Target, a bacterial group II intron reverse transcriptase/maturase: MQARRNCWRYDWVVDLDMKAFFDTIDHDLLMKAVEKHVPESWIRLYILRWLKAPVIQEDGSRLERDRGTPQGGVISPILANLFLHYAFDAWMARTFPHLPFERYADDVVCHCRTKEEAEALLTALNHRMSECRLELHPEKTKVVYCKDGRRKGDHPHTCFDFLGFSFRARTVQDKQGNLFTGFNPGVSRKALKRIHETLRRININRATWAYLRQLADWLNPMVRGWVTYYGKFYPQPLERELVKIDLRLGCWARNKYKRLRGHKRQSWAWVKKVRMAQPTLFAHWEFVYSKKVG

Starting design, an 82-residue minibinder: MSEVERRIEEARELMRLLREAPALSAMFIEFLAAWLLQQLFQDVETGRDLKPMSEEERRRGRRLIREELRRVERERRRLARQ

Predicted starting complex, target first:
């Protein structure tokens, strides 16, 4: 993940938040960007027709649109990225060619070596976004210090979220086993909330008609996805959330097997026994427990 | 070559260029192609924003667009099986 490396190389991050981006994209500016890549006037006409399509309200009236992109349109992500390519990417490359950034749709972080550089960049970005008829969110856009064991000092902001990760100071282990404080991504609180709600909706606790293998088949695809995406750099917050699946399995076992009903300690021992016998049955078991095998 | 044929070729070339860029999935590119062709078909039906065409040219244009839409749909099905 390039953002992680840049947070270690550059002490400051400008974390951009664009206020209502998809609702505020200027059509005239967007069509100028389209013209650079689409010489065919008929394709530009179709794009413009789509941009200008009226919204039909509940009362049957038409609301004309002069800004933003229609929700759920197939072409909307393309046009949004094209707009930001010129509004942000190309401008950033011309104006601050030495400052790396990562952008995914309207989520952007920029890396700076000094606070002065970060403040100058933020000032320039406010002006540039205004030129492009966009607005940075004044409270959510922030200058963040990548505080860790070597980078010390009191600053207003020392963490940020990007692409479902929370970047902050975390205790990490080097190759020799020594602990130190490093600035690292781990699964964000917002992403953990989504994971929690997904597991709650599945509600395996009450699926007593299912075999244990069927529960694993239902959970494993999602759990493997979460481990693959979130689990690499600082897995502990994800591990803490995913170990709760074992509590759900204990509850399921208490609901399914009469001898376990009302016996929480016995149900936890039962889950552990199954895990020791079949350590790969559930995808989270190797992720949560494998490093304790030493 | 007819206006419709030229527009189909231009759409194909745009899709080819988009496939070379890493930003879009192959399935998404096929949906975009279908969207363009559907807009073009509607314009052939109504005559909107096209040079005047004889009835024979209009019939041929509709046939060519349907053929290209079938090609796009076959590719979407192929991608869905992956």
């Amino acid at each position: 993940m390039q953002a992680r490396r840049n947070c270690w190389r550059y002490d400051w991050v400008v974390d951009l938040d664009m206020k209502a981006f998809f609702d505020t994209i200027d059509h005239d500016l967007l069509m100028k960007a389209v013209e650079k890549h689409v010489p065919e006037s008929w394709i530009r006409l179709y794009i413009l027709r789509w941009l200008k399509a009226p919204v039909i309200q509940e009362d049957g009236s038409r609301l004309e649109r002069d800004r933003g992109t229609p929700q759920g349109g197939v072409i909307s992500p393309i046009l949004a990225n094209l707009f930001l390519h010129y509004a942000f990417d190309a401008w950033m490359a011309r104006t601050f060619p030495h400052l790396p950034f990562e952008r995914y749709a309207d989520d952007v972080v920029c890396h700076c070596r000094t606070k002065e550089e970060a403040e100058a960049l933020l000032t320039a970005l406010n002006h540039r976004m205004s030129e492009c008829r966009l607005e940075l969110h004044p409270e959510k856009t922030k200058v963040v210090y990548c505080k860790d064991g070597r980078r010390k000092g009191d600053h207003p902001h020392t963490c940020f979220d990007f692409l479902g990760f929370s970047f902050r100071a975390r205790t990490v282990q080097d190759k020799q086993g020594n602990l130190f404080t490093g600035f690292n991504p781990g699964v964000s609180r917002k992403a953990l909330k989504r994971i929690h709600e997904t597991l709650r909706r599945i509600n395996i606790n009450r699926a007593t008609w299912a075999y244990l293998r069927q529960l694993a088949d239902w959970l494993n695809p999602m759990v493997r996805g979460w481990v693959t995406y979130y689990g690499k750099f600082y897995p502990q917050p994800l591990e803490r959330e995913l170990v709760k699946i074992d509590l759900r399995l204990g509850c399921w076992a208490r609901n399914k097997y009469k001898r376990l009903r009302g016996h929480k300690r016995q149900s936890w021992a039962w889950v552990k026994k199954v895990r020791m016998a079949q350590p790969t049955l559930f995808a989270h078991w190797e992720f949560v427990y494998s490093k304790k095998v030493g | 070559m007819s206006e419709v044929e030229r527009r189909i070729e231009e759409a194909r070339e745009l899709m080819r260029l988009l496939r070379e860029a890493p930003a879009l999935s192959a399935m998404f590119i096929e949906f975009l192609a279908a969207w363009l062709l559907q807009q073009l078909f509607q314009d052939v039906e109504t005559g909107r924003d096209l040079k005047p065409m004889s009835e024979e040219e209009r019939r041929r244009g509709r046939r060519l667009i349907r053929e290209e839409l079938r090609r796009v749909e076959r590719e979407r099905r192929r991608l869905a099986r992956q």

The largely helical site spanned two stretches of the target. One ran from His37 to Trp50, with aromatic Trp42 and Tyr46 between charged Glu40 and Arg49. The other ran from Val74 to His85 and included hydrophobic Ile75 and Ile78 and polar Asn81. The binder faced them with its first two helices and adjoining loops.

All structures and binding outcomes here were computed, and none was measured. Each trial altered the running best, and its changes were carried forward only if it ranked better.

## Trial 1: L17R

L17R, in helix 1, ranked better than the start and became the running best. Leucine had made no steady target contact, whereas arginine formed a salt bridge with target Glu40, lay against Pro39 and hydrogen-bonded to the His37 backbone. A positive charge probably suited this acidic spot, although several contacts elsewhere also rearranged.

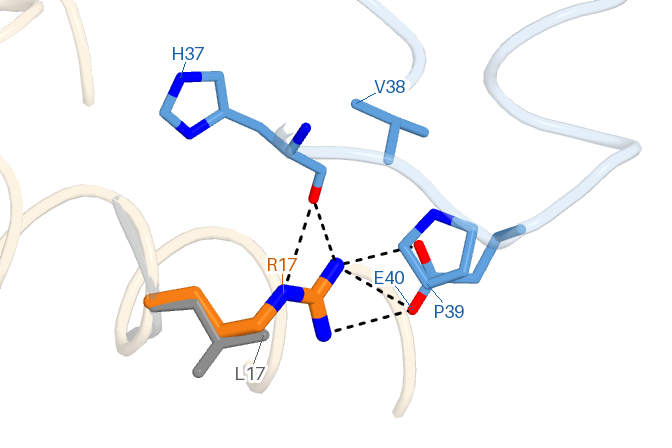
L17R near target His37, Val38, Pro39 and Glu40, with the old binder laid onto the new pose (old side chain gray, new one orange, target residues blue). Here and below, any dashes link polar atoms that lie close in one sampled model; the description keeps to bonds found in a majority of the models.

## Trial 2: R7V

With R7V, predicted affinity was far lower. The helix 1 arginine had rested on target Trp42 and hydrogen-bonded to Tyr46, and valine kept only the Trp42 contact. A nonpolar, β-branched residue may have suited neither this position nor the helix.

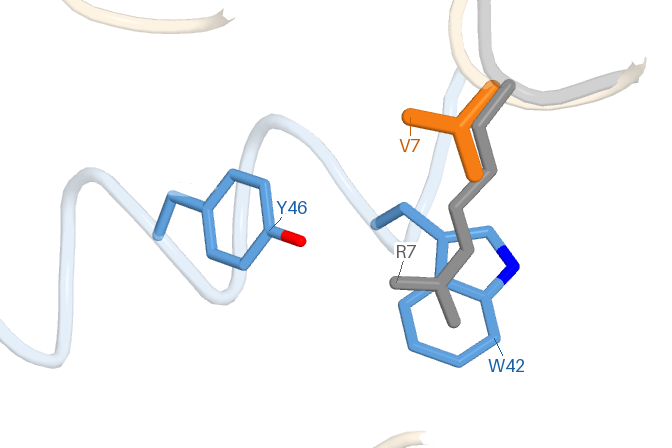
R7V beside target Trp42 and Tyr46.

## Trial 3: V72L

V72L, in helix 3, underperformed badly in silico. Neither valine nor leucine touched the target consistently, so direct contacts did not explain the result. The pose shifted, perhaps because the larger side chain altered the binder's own packing.

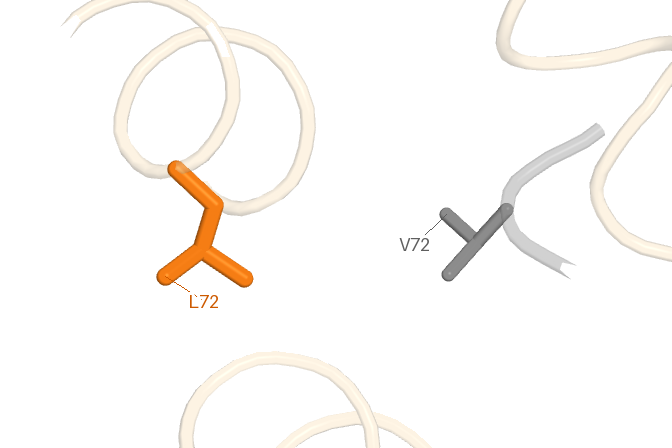
V72L with the old binder laid onto the new pose and no target residue near enough to draw.

## Trial 4: E10A/L18I

The helix 1 pair E10A/L18I gave a much poorer predicted binder. Alanine stayed against target Glu40 but lacked the glutamate's hydrogen bond to Trp42, while isoleucine lost the leucine's contact with target His37. Binder Arg17 also left target Pro39. Either change could have been responsible.

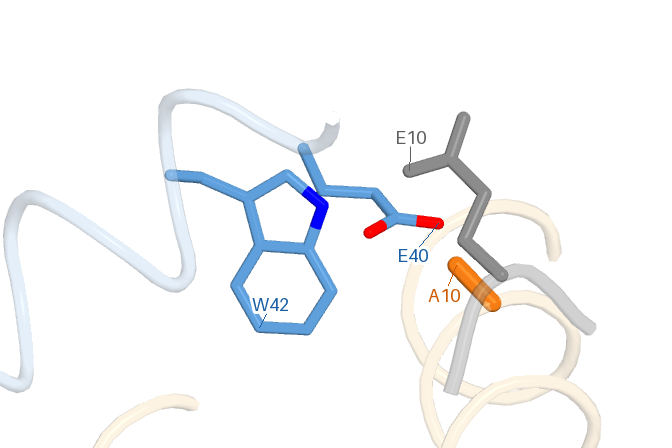
E10A with target Glu40 and Trp42.

## Trial 5: L14K

L14K ranked far worse. The helix 1 leucine had nestled against target His37, Val38 and Ile43. Lysine instead paired with target Glu40, and binder Arg17 lost its contacts, including its own salt bridge to that residue. The new charge seemed to sacrifice hydrophobic packing while competing with its neighbour.

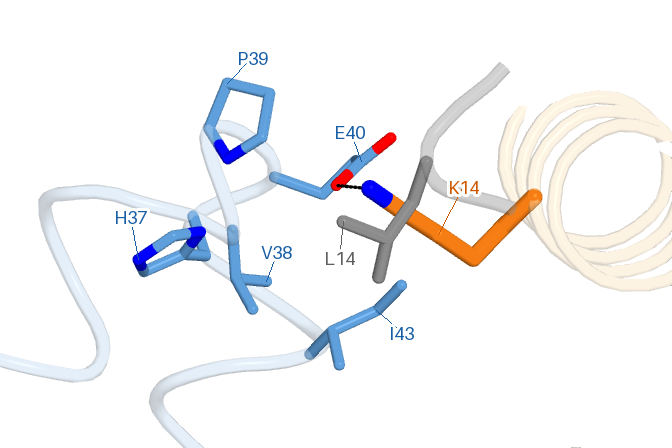
L14K among target His37, Val38, Pro39, Glu40 and Ile43.

## Trial 6: F28Q

Predicted affinity was higher with F28Q, which joined L17R in the running best. Like the phenylalanine before it, this helix 2 glutamine leaned on target Ile78, but it also hydrogen-bonded to Asn81. Its amide plausibly fitted a boundary between hydrophobic and polar surface better than a ring did.

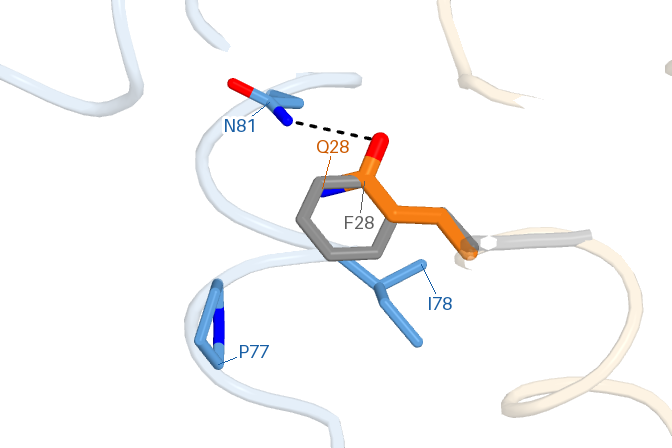
F28Q alongside target Pro77, Ile78 and Asn81.

## Trial 7: F31Q

F31Q, a turn further along helix 2, ranked about level with the running best and was not kept. Both side chains only grazed target Val74 and Ile78, suggesting that the aromatic ring had contributed little.

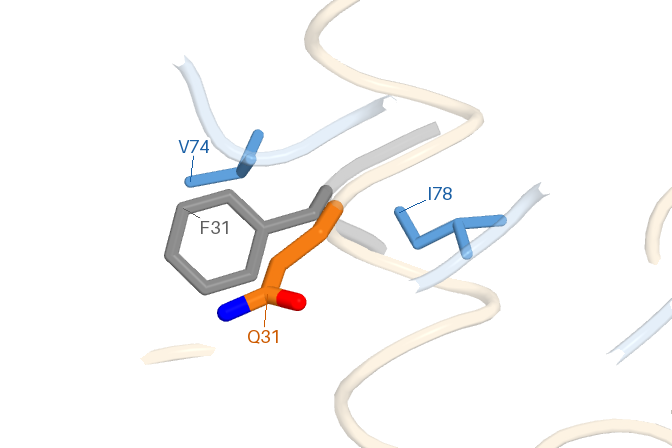
F31Q near target Val74 and Ile78.

## Trial 8: R7N/D49G

R7N/D49G left predicted affinity essentially unchanged. Binder Asn7 stayed against target Trp42 and hydrogen-bonded to it, in place of the arginine's bond to Tyr46. In the binder's loop, glycine gave up the aspartate's contact with target Leu45 and salt bridge to Arg49. Another polar residue appeared acceptable at position 7, though the two changes could have offset each other.

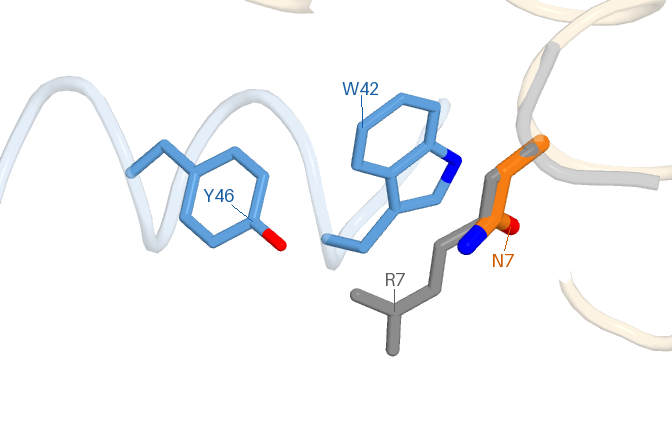
R7N beside target Trp42 and Tyr46.

## Trial 9: A23N

A23N performed much like the running best in silico. Alanine, in the loop after helix 1, had rested against target His85, and asparagine hydrogen-bonded to both His85 and Asp89. The new bonds may only have repaid the cost of taking polar groups out of water.

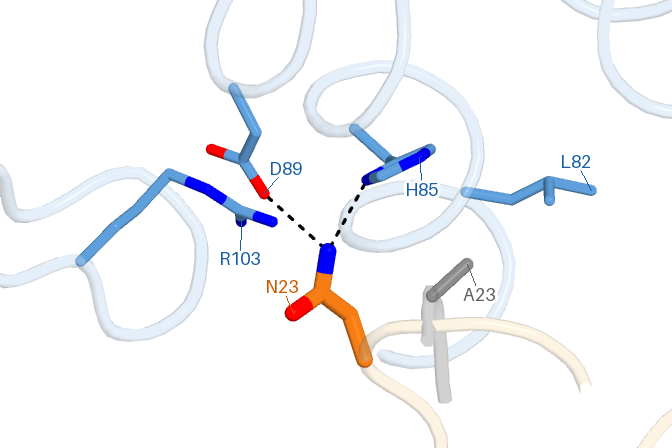
A23N with target Leu82, His85, Asp89 and Arg103.

## Trial 10: L40W/D43G

Predicted affinity was much lower for L40W/D43G, both in helix 2. Tryptophan lay against target Trp42 and Tyr46, where leucine had only brushed Tyr46. Glycine removed the aspartate's hydrogen bond to target Tyr46 and salt bridge to Arg49, and binder Arg7 and Trp35 also lost hold of that tyrosine. Lost polar bonds, added bulk or a glycine-weakened helix could each have contributed.

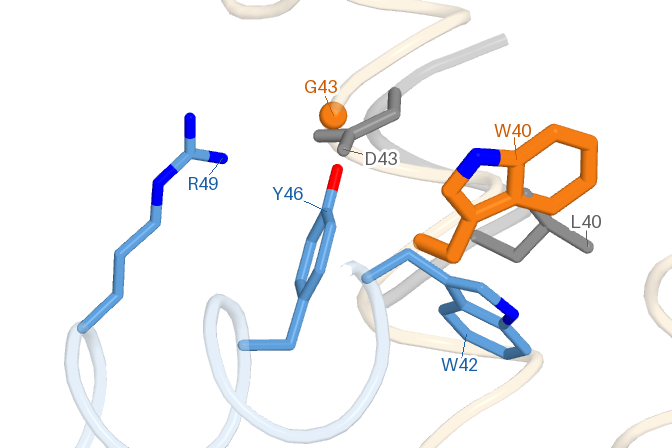
L40W/D43G facing target Trp42, Tyr46 and Arg49.

## Trial 11: L14I

L14I made no real difference to the ranking. Isoleucine retained the leucine's contacts with target Val38 and Ile43 and exchanged His37 for Glu40. This patch apparently tolerated more than one nonpolar shape.

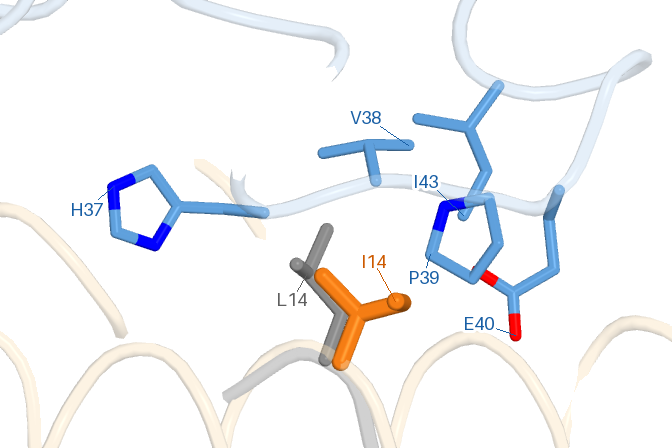
L14I among target His37, Val38, Pro39, Glu40 and Ile43.

## Trial 12: R17K

R17K yielded a comparable predicted binder, so arginine stayed. Lysine held none of the arginine's contacts with target His37, Pro39 and Glu40, and binder Leu18 also parted from His37. The contacts did not account for the tie. Perhaps a nearby positive charge mattered more than any fixed bond.

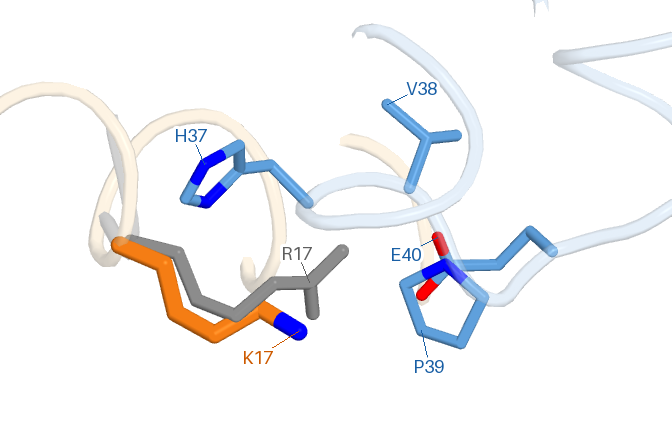
R17K near target His37, Val38, Pro39 and Glu40.

## Trial 13: R48E

The charge reversal R48E ranked about the same. In the loop after helix 2, the binder's arginine had sat against the like-charged target Arg49. Glutamate formed a salt bridge with that residue, but binder Asp49 lost its own, so one pairing probably just replaced another.

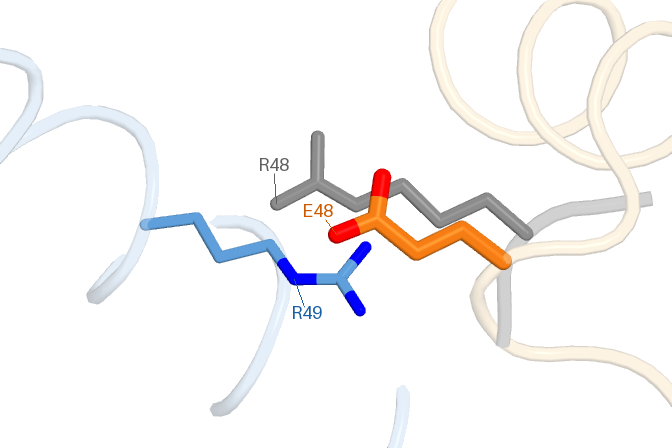
R48E next to target Arg49.

## Trial 14: L14A/F31M

L14A/F31M outperformed the running best in silico, and both changes were kept. Alanine only skimmed target His37, Val38, Glu40 and Ile43, a patch where leucine had packed. Methionine, like phenylalanine, scarcely reached target Val74 and Ile78. Binder Ala11 gained contact with target Trp42, hinting that helix 1 settled differently, but neither change could be credited alone.

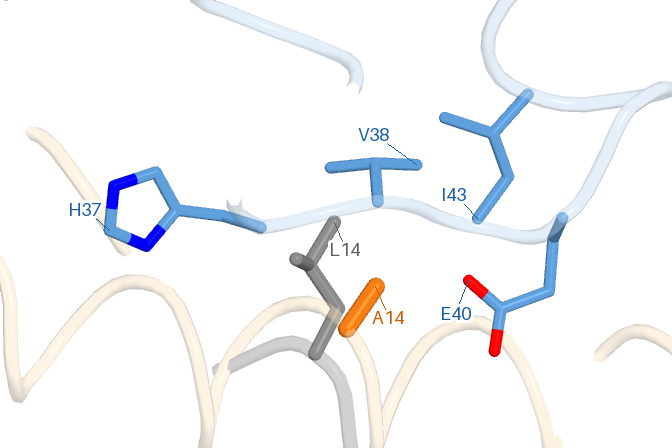
L14A with target His37, Val38, Glu40 and Ile43.

## Trial 15: Q39N

Predicted affinity held steady with Q39N. The shorter helix 2 amide still lay against target Tyr46, as glutamine had. Binder Arg7 lost its hydrogen bond to the same tyrosine, suggesting that this particular bond was dispensable here.

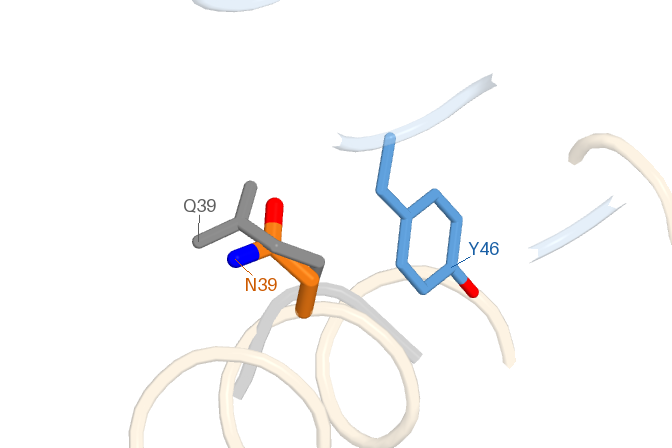
Q39N beside target Tyr46.

## Trial 16: E10Y/L32A

E10Y/L32A was a far poorer predicted binder. Tyrosine still touched target Glu40 and Trp42 but lacked the glutamate's hydrogen bond to Trp42, and binder Arg17 lost its bonds to target His37 and Glu40. In helix 2, alanine preserved the leucine's contact with target Ile78. The losses pointed toward position 10, although its effect was not isolated.

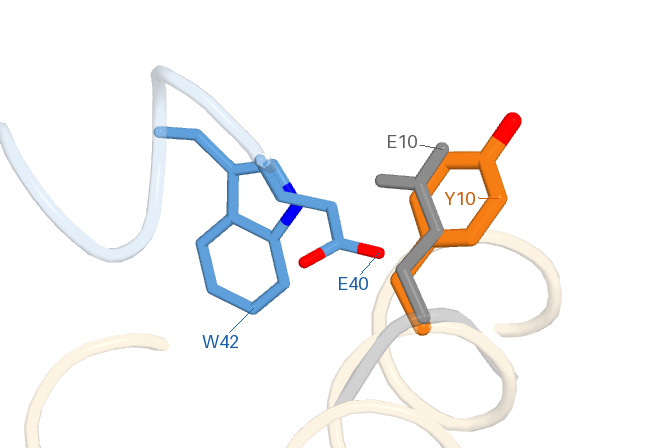
E10Y with target Glu40 and Trp42.

## The overall best

The design from trial 14, carrying L14A/L17R/F28Q/F31M, was the overall best. It ranked far better than the start, and its interface was predicted with confidence.

Final sequence: MSEVERRIEEAREAMRRLREAPALSAMQIEMLAAWLLQQLFQDVETGRDLKPMSEEERRRGRRLIREELRRVERERRRLARQ

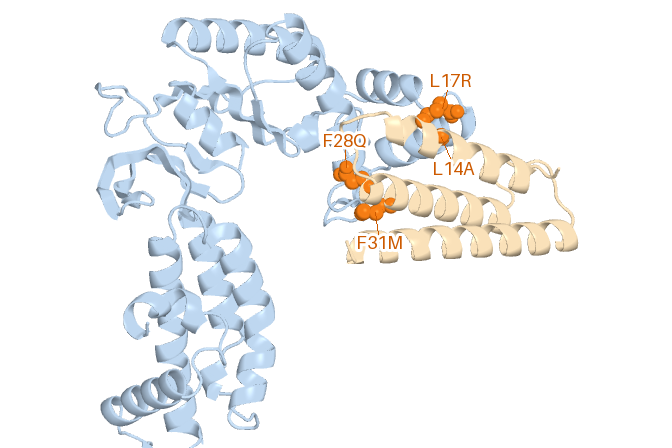
The final complex, with the target pale blue, the binder pale orange and side chains that differ from the start as orange spheres.

## What the target wants

Along binder helix 1, the predictions favored a positive residue at 17 near target Glu40, a polar one at 7 against target Trp42, and glutamate at 10 to accept a hydrogen bond from that tryptophan. The evidence for position 10 came only from paired changes. Position 14 accommodated leucine, isoleucine or, alongside F31M, alanine.

In helix 2, they favored glutamine at 28, spanning target Ile78 and Asn81. Binder Trp35 and Leu36, never varied, supplied hydrophobic packing around target Tyr46, and binder Asp43 linked that tyrosine to target Arg49. Binder positions 23, 31, 39 and 48 tolerated the alternatives tried.

The predictions argued against valine at binder position 7, lysine at 14 and leucine at 72, even though the last lay away from the target. They also disfavored the paired changes that removed binder Glu10 or Asp43. Added hydrogen bonds or salt bridges did not by themselves ensure higher predicted affinity.